The starting design is a nanobody modelled against a DUF3558 domain-containing protein from Actinoalloteichus. It sits with its CDR2 loop across the target's strands and a neighbouring loop, supported by CDR1, CDR3 and some framework residues. Every complex here is a computed model, and every outcome is a prediction rather than a measurement.

Target: MTRSLSTRRWTAAPTAFVLAGAIAGCTTAEAGRSLPVEEGPTAVDTSSAHPGASGTPDATVGEKLAAMHPCEVLSDEQLDGIGLDPATATLDDVGVIYACNYRPGPGIRPSVALNLDTYGGVDTLELTNYQPEETQVGSLRALRITDSLDIEFCQFALDLDGEATVSVMVRGIRDGGSTDEPCEMAERVATAVEPLLPR

Starting design: EVQLAESGGGLVEPGGSLRLSCAASGRTGAFFRNGWGRQAPGKQRELVATIYFYFLIFYVDSVKGRFTISRDNAKNTVYLQMNSLKPEDTAVYYCNARPGSFLHDEDDSWGQGTQVTVSS

The two are predicted to dock like this:
Amino acid sequence: MTRSLSTRRWTAAPTAFVLAGAIAGCTTAEAGRSLPVEEGPTAVDTSSAHPGASGTPDATVGEKLAAMHPCEVLSDEQLDGIGLDPATATLDDVGVIYACNYRPGPGIRPSVALNLDTYGGVDTLELTNYQPEETQVGSLRALRITDSLDIEFCQFALDLDGEATVSVMVRGIRDGGSTDEPCEMAERVATAVEPLLPR
Amino acid sequence: EVQLAESGGGLVEPGGSLRLSCAASGRTGAFFRNGWGRQAPGKQRELVATIYFYFLIFYVDSVKGRFTISRDNAKNTVYLQMNSLKPEDTAVYYCNARPGSFLHDEDDSWGQGTQVTVSS
């Protein structure tokens, strides 16, 4: 049993299949936000993952969010307090998704994802198949989103000035847990995240 | 394992329309992504339209405004409405799904494909 806390290694799978740069993403803006991700800025010298020029006092909320890393929003202490294991943190940076995934432990339910969405606020989400309910987390307008076909799912989507969305998605119920657990976990994580988000 | 069954391909004139369907079975629940790719003769397969978790939709630029992806969760089926078809849309269209019941540890599944031919 080896714990490597000092070296977080993201095993980069060799994604040598289709996207060797032949397809230029395009400007898309539809209900549900059809956005190309492959054409993101290639500021390789100054930026790391999804660069933003945020850091000035005049930056928009979306620009400030773009400068954040989803796996660095919550501290190890906060994750422990919520019942999530920092060692399970796994980054998803695929397509339009920029999220960190957590679990209470390896293979242990539920799974929790914190997604930083700079493409629009909660009113631009495609929710036709779901049951959104208006709510509030701290000072932020939020949607609590459930799925009548999946009682193990709950998501809180926090609105940032109609410009961006931070989502906490929970899937799964711990063995012996209640059907309330997904939304209770999602709300608990959203509550911890809310004070850390740009305004 | 998820099984994907496409239907709705065919031969159509330029400017015509087709609606593709893809029913998923074998494994239920939410998908990290579910949608459509295509492979034209002599080219690499490309994603065309995809619904991701967090309720986000991607379209490749060449189809934006002409193609519409939608999903019926009750039927576990994803659709691609293709309008204003052009000869360059000629390809085998593949259903794509990536399950997402836990951490990001499952591979994409692809259907066997359905031929779409747009001839002038």

Numbering runs sequentially along each chain, not by an antibody scheme. Changes are always in the binder, and each design is built on and compared with the incumbent, the best so far.

What does F55D+I57V do? In CDR2, F55 nestles among target L125, L127, Y130 and I145 and hydrogen-bonds backbone to backbone with target E126, which I57 also touches.

Result: This is a far poorer predicted binder, with no reliable placement on the target. Burying a carboxylate among greasy side chains is probably costly, though I57V may contribute.

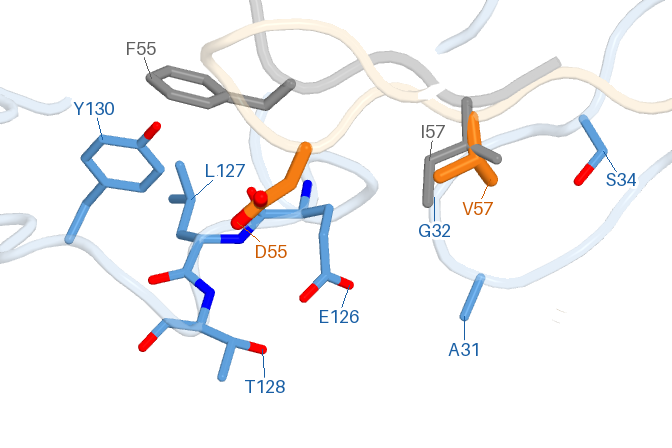
F55D+I57V on the earlier pose near target E126, L127 and Y130, with old side chains gray, new ones orange and target residues blue. Dashes in these pictures mark polar contacts in a single prediction; only those that persist from model to model count as bonds in the text.

How does G29T+Y52L fare? G29 in CDR1 has no regular partner, while Y52 in CDR2 rests on target V96 and I97.

Result: Predicted binding is much weaker, and again the pose is uncertain. Leucine may cover this patch less well than a ring, or the loop may need glycine's flexibility.

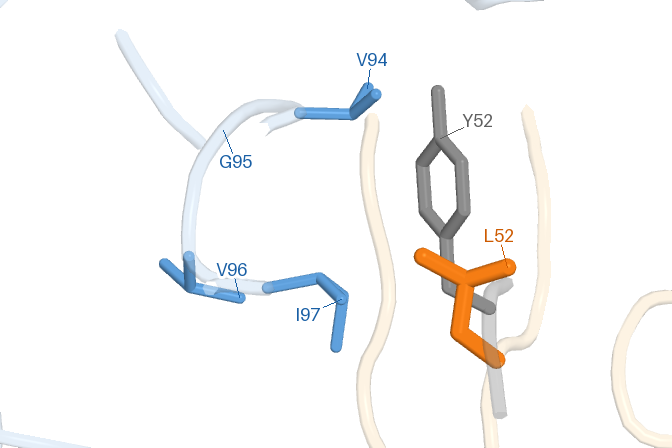
Y52L beside target V96 and I97.

What about L56R+F58Y? L56 lies against target V96 and D117, and F58 against target L35.

Result: The design is predicted to bind far more tightly and becomes the incumbent. In a shifted pose, R56 forms a salt bridge with target D117, reaches Y119, and hydrogen-bonds to G120 and T124. Y58 only grazes target V96, so arginine's polar network is the likelier cause.

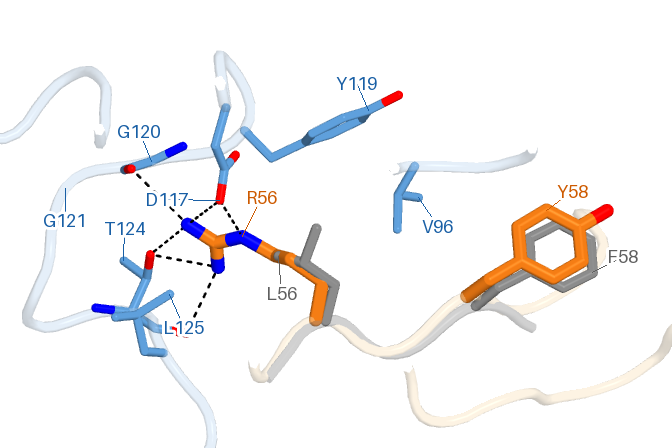
L56R+F58Y with target V96, D117, Y119, G120 and T124.

What follows from Y52L+F102R? Y52 covers target V96 and I97, and F102 in CDR3 now lies on target N101, S111 and V112.

Result: This is a much poorer predicted binder. R102 gains a salt bridge to target D92 but leaves S111 and V112, while L52 scarcely reaches V96. The new charge pair apparently cannot repay the lost aromatic contacts.

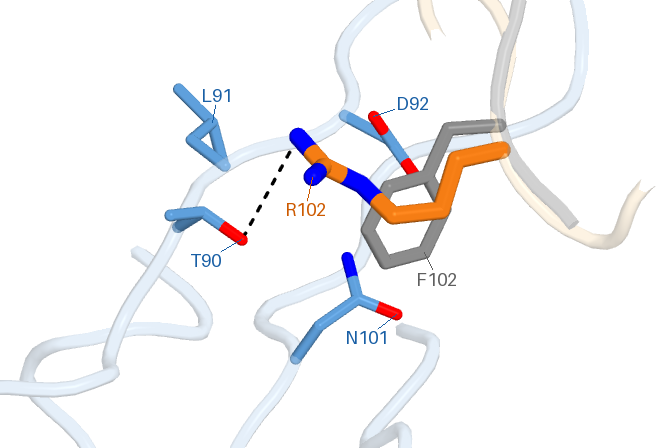
F102R near target D92 and N101.

Where does S101E+L103F lead? In CDR3, S101 brushes target S111, M169 and R171. L103 touches target D92 and V94, bonding to D92 through its backbone.

Result: A better predicted binder emerges as the new incumbent. E101 forms salt bridges with target R103 and R109 and a hydrogen bond with S111, while F103 keeps leucine's contacts. An acid plausibly suits this basic patch, though neither change is tested alone.

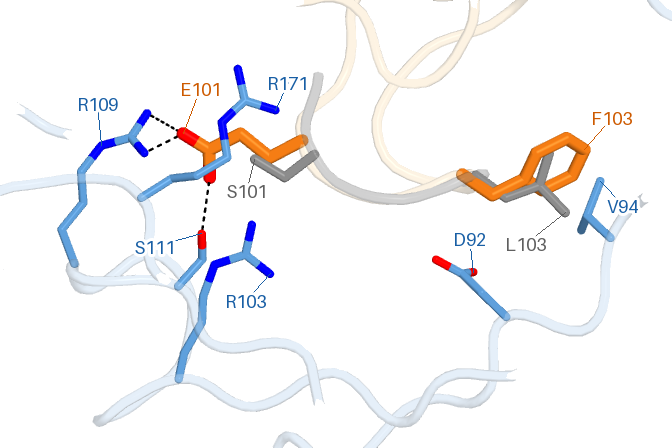
S101E+L103F with target D92, V94, R103, R109 and S111.

What happens with F53K+F103Y? F53 in CDR2 contacts target F153, M169 and R171, and F103 sits on target D92 and V94.

Result: Predicted binding is about the same, so the incumbent stays. Y103 preserves its predecessor's contacts, while K53 retains only target M169. Position 53 seems able to do without a ring.

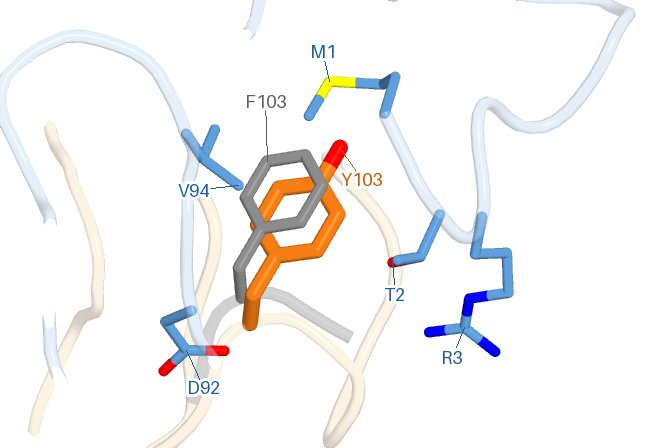
F103Y beside target D92 and V94.

And F53Y+F102D? F53 meets target F153, M169 and R171, while F102 spans target N101, R103, S111 and V112.

Result: The design is predicted to bind more weakly. Y53 hydrogen-bonds to target R171 and D102 pairs with target R103, but the broad contact at 102 vanishes, as does binder F103's backbone bond. Again a salt bridge seems a poor substitute for that ring.

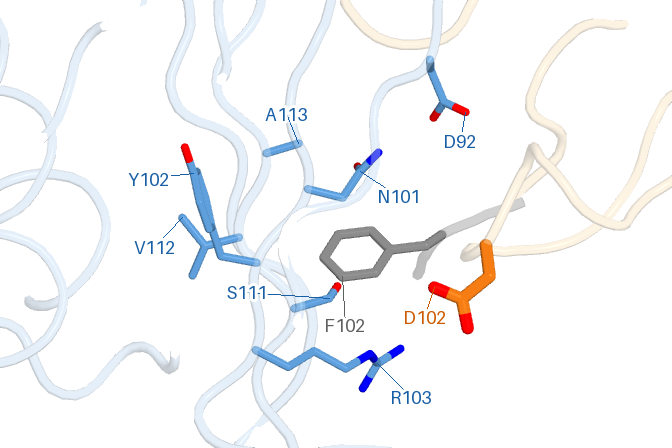
F102D among target N101, R103, S111 and V112.

What comes of F53K+R56A? F53 leans on target F153, M169 and R171, and R56 ties together target D117, G120 and T124.

Result: Predicted binding falls sharply. K53 again keeps only target M169, and A56 is too short and nonpolar to sustain the network. Since F53K was tolerated earlier, losing arginine is the probable cause.

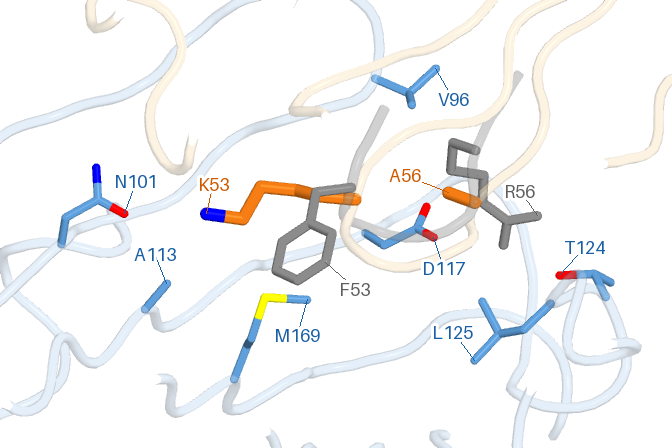
R56A+F53K with target D117, T124 and M169.

How about G100Y+F103R? G100 in CDR3 skims target R171, and F103 holds target D92 and V94.

Result: This is a poorer predicted binder. Y100 reaches target N101, M169 and R171, but the new arginine finds no steady partner, and binder E101 loses target R109 and S111. Position 103 may need a greasy face for V94, or tyrosine may displace the loop.

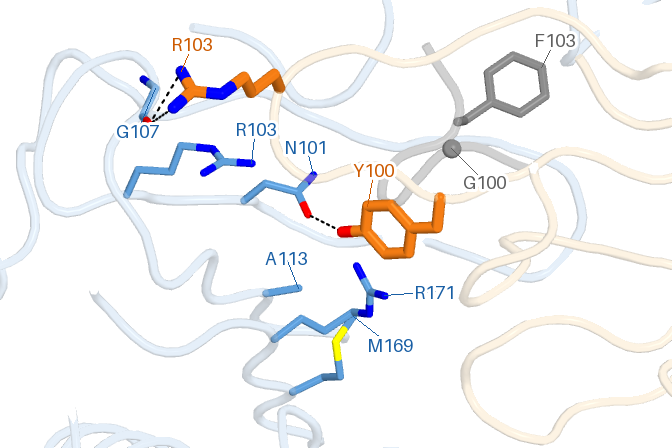
G100Y+F103R near target N101, M169 and R171.

What does Y52F+E101W bring? Y52 rests on target V96 and I97, while E101 pairs with target R103 and R109.

Result: Weaker binding is predicted. F52 keeps the same neighbours, whereas W101 touches target S111 and R171 without any salt bridge. The missing charge is the likelier explanation.

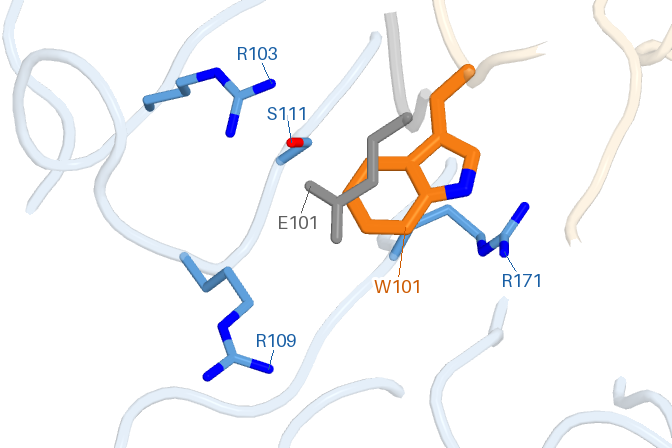
E101W with target R103, R109, S111 and R171.

How does F32M+R56N compare? F32 in CDR1 touches target I97, and R56 engages target D117, G120 and T124.

Result: It is a far poorer predicted binder. M32 leaves target I97. N56 still hydrogen-bonds to target D117 but loses G120 and T124, suggesting that polarity cannot replace arginine's reach and charge.

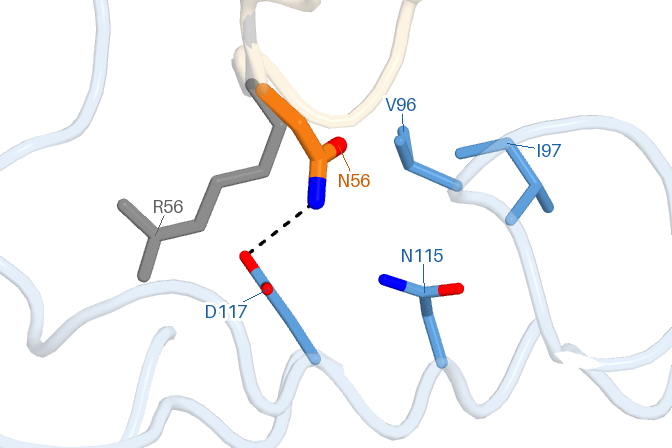
R56N near target V96 and D117.

What about F32H+F102H? The old rings cover target I97 and the target's N101, R103, S111 and V112, respectively.

Result: The design is predicted to bind more weakly. H32 stays on target I97, but H102 keeps only N101, now with a hydrogen bond. A smaller, more polar ring probably covers this surface less well.

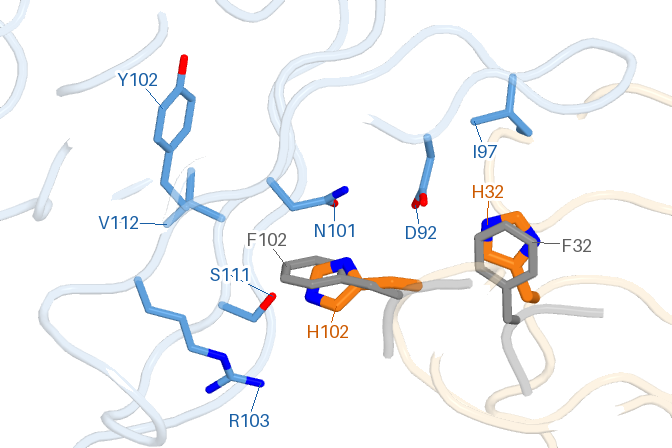
F32H+F102H with target I97, N101, S111 and V112.

What follows from F103P+D107G? F103 touches target V94 and bonds through its backbone to D92, while D107 in CDR3 has no lasting contact.

Result: A poorer predicted binder results. Neither new residue engages the target, and binder E101 loses its salt bridges. Proline lacks a backbone NH and restricts the chain, which may unsettle CDR3.

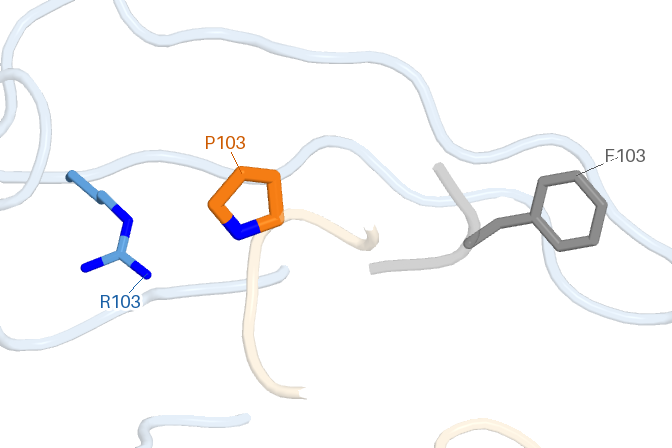
F103P near target R103.

Where does A30W+D105Y lead? The backbone of A30 in CDR1 bonds to target R171, and D105 in CDR3 pairs with target R103.

Result: Predicted binding hardly moves, and neither change is kept. W30 lies on target F153 and R171, and Y105 hydrogen-bonds to D92, but binder F53 loses target F153 and M169. Gains and losses appear to cancel.

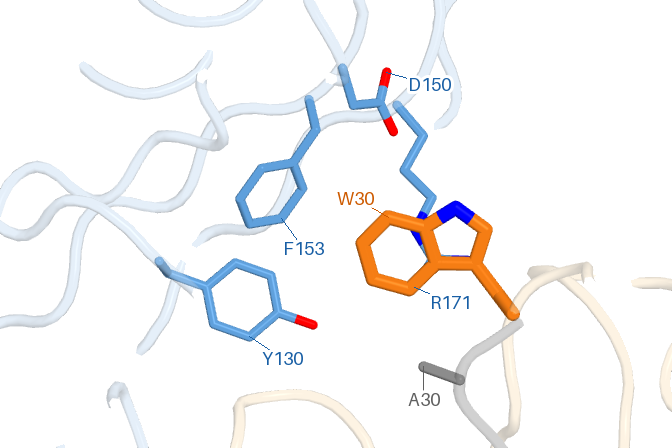
A30W beside target F153 and R171.

What happens with F53I+F55L? F53 contacts target F153, M169 and R171, while F55 fills the pocket around target Y130 and I145.

Result: The design is predicted to bind more tightly and takes over as incumbent. I53 keeps target M169 and R171; L55 keeps Y130, I145 and the E126 backbone bond. Both touch less, but binder Y54 gains a backbone bond to target Q155, so smaller side chains may let CDR2 seat better.

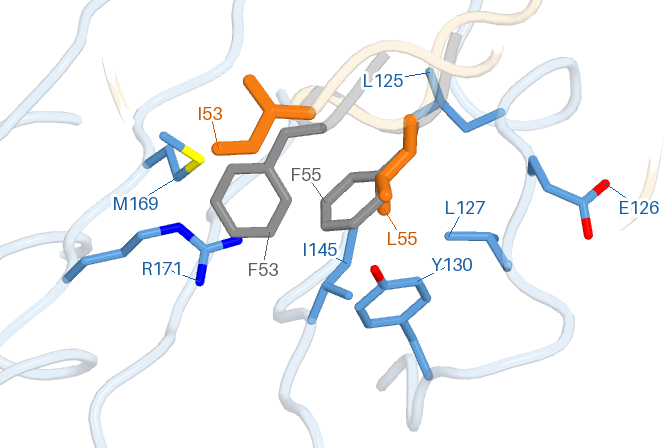
F53I+F55L with target E126, Y130, I145, M169 and R171.

And L55W+R98G? L55 sits against target Y130 and I145, while R98 in CDR3 has no consistent target partner.

Result: Much weaker binding is predicted. W55 keeps the backbone bond but moves to target I97, N115 and M169. It may be too large for the pocket, though R98G could also disturb CDR3.

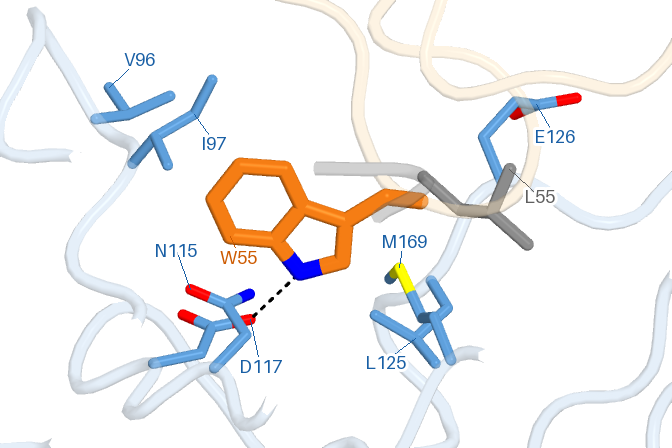
L55W among target I97, N115, E126 and M169.

What comes of R56Y+Y58R? R56 binds target D117, G120 and T124, and Y58 touches target V96.

Result: This is a much poorer predicted binder. Y56 hydrogen-bonds to target N115, and R58 lies along V96 and Y119, but neither restores the salt bridge. Arginine apparently has to sit at 56.

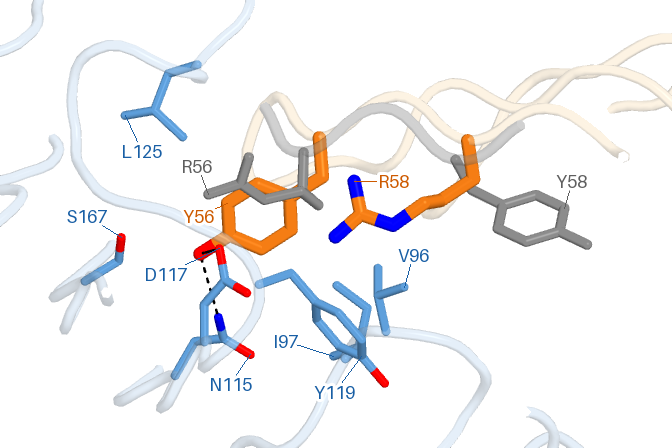
R56Y+Y58R with target V96, N115, D117 and Y119.

How does Y54I+F102Y fare? Y54 in CDR2 spreads over target I97, A99, A113, N115 and M169, while F102 touches target N101 and S111.

Result: Predicted binding is essentially unchanged, and the incumbent stands. I54 gives up target A99, A113 and M169 but keeps the Q155 bond, while Y102 hydrogen-bonds to the target's backbone at Y102 and V112. Either both changes are tolerated or they offset each other.

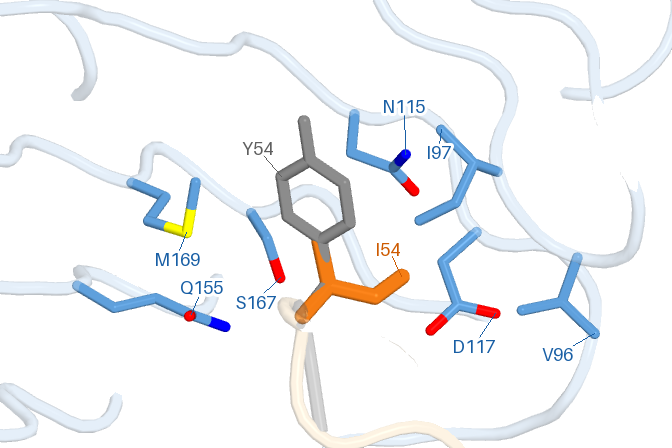
Y54I near target I97, N115, D117 and Q155.

The best design overall carries F53I+F55L+R56 from L56R, with F58Y+S101E+L103F. It is a far better predicted binder than the start, with a confidently modelled interface.

Final design: EVQLAESGGGLVEPGGSLRLSCAASGRTGAFFRNGWGRQAPGKQRELVATIYIYLRIYYVDSVKGRFTISRDNAKNTVYLQMNSLKPEDTAVYYCNARPGEFFHDEDDSWGQGTQVTVSS

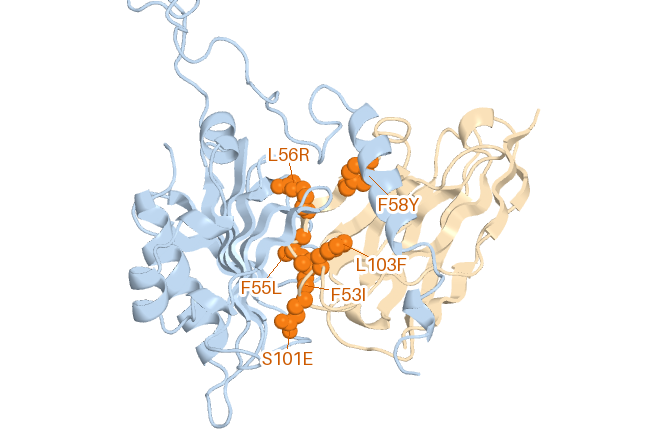
The final complex, with the target pale blue, the binder pale orange and side chains that differ from the start as orange spheres.

What, then, does this target want? In CDR2, the predictions favor arginine at 56 to reach target D117, G120 and T124, and a moderately sized hydrophobe at 55 against Y130 and I145. They favor a ring at 52 over target V96 and I97, while 53 and 54 are more accommodating. In CDR3, they favor glutamate at 101 facing target R103, phenylalanine or tyrosine at 102, and a hydrophobic or aromatic residue at 103 beside target D92 and V94.

Since the changes came in pairs, these assignments remain inferences. With that caution, the predictions argue against replacing R56, putting aspartate or tryptophan at 55 or leucine at 52, trading the ring at 102 for a charge, and placing proline or arginine at 103.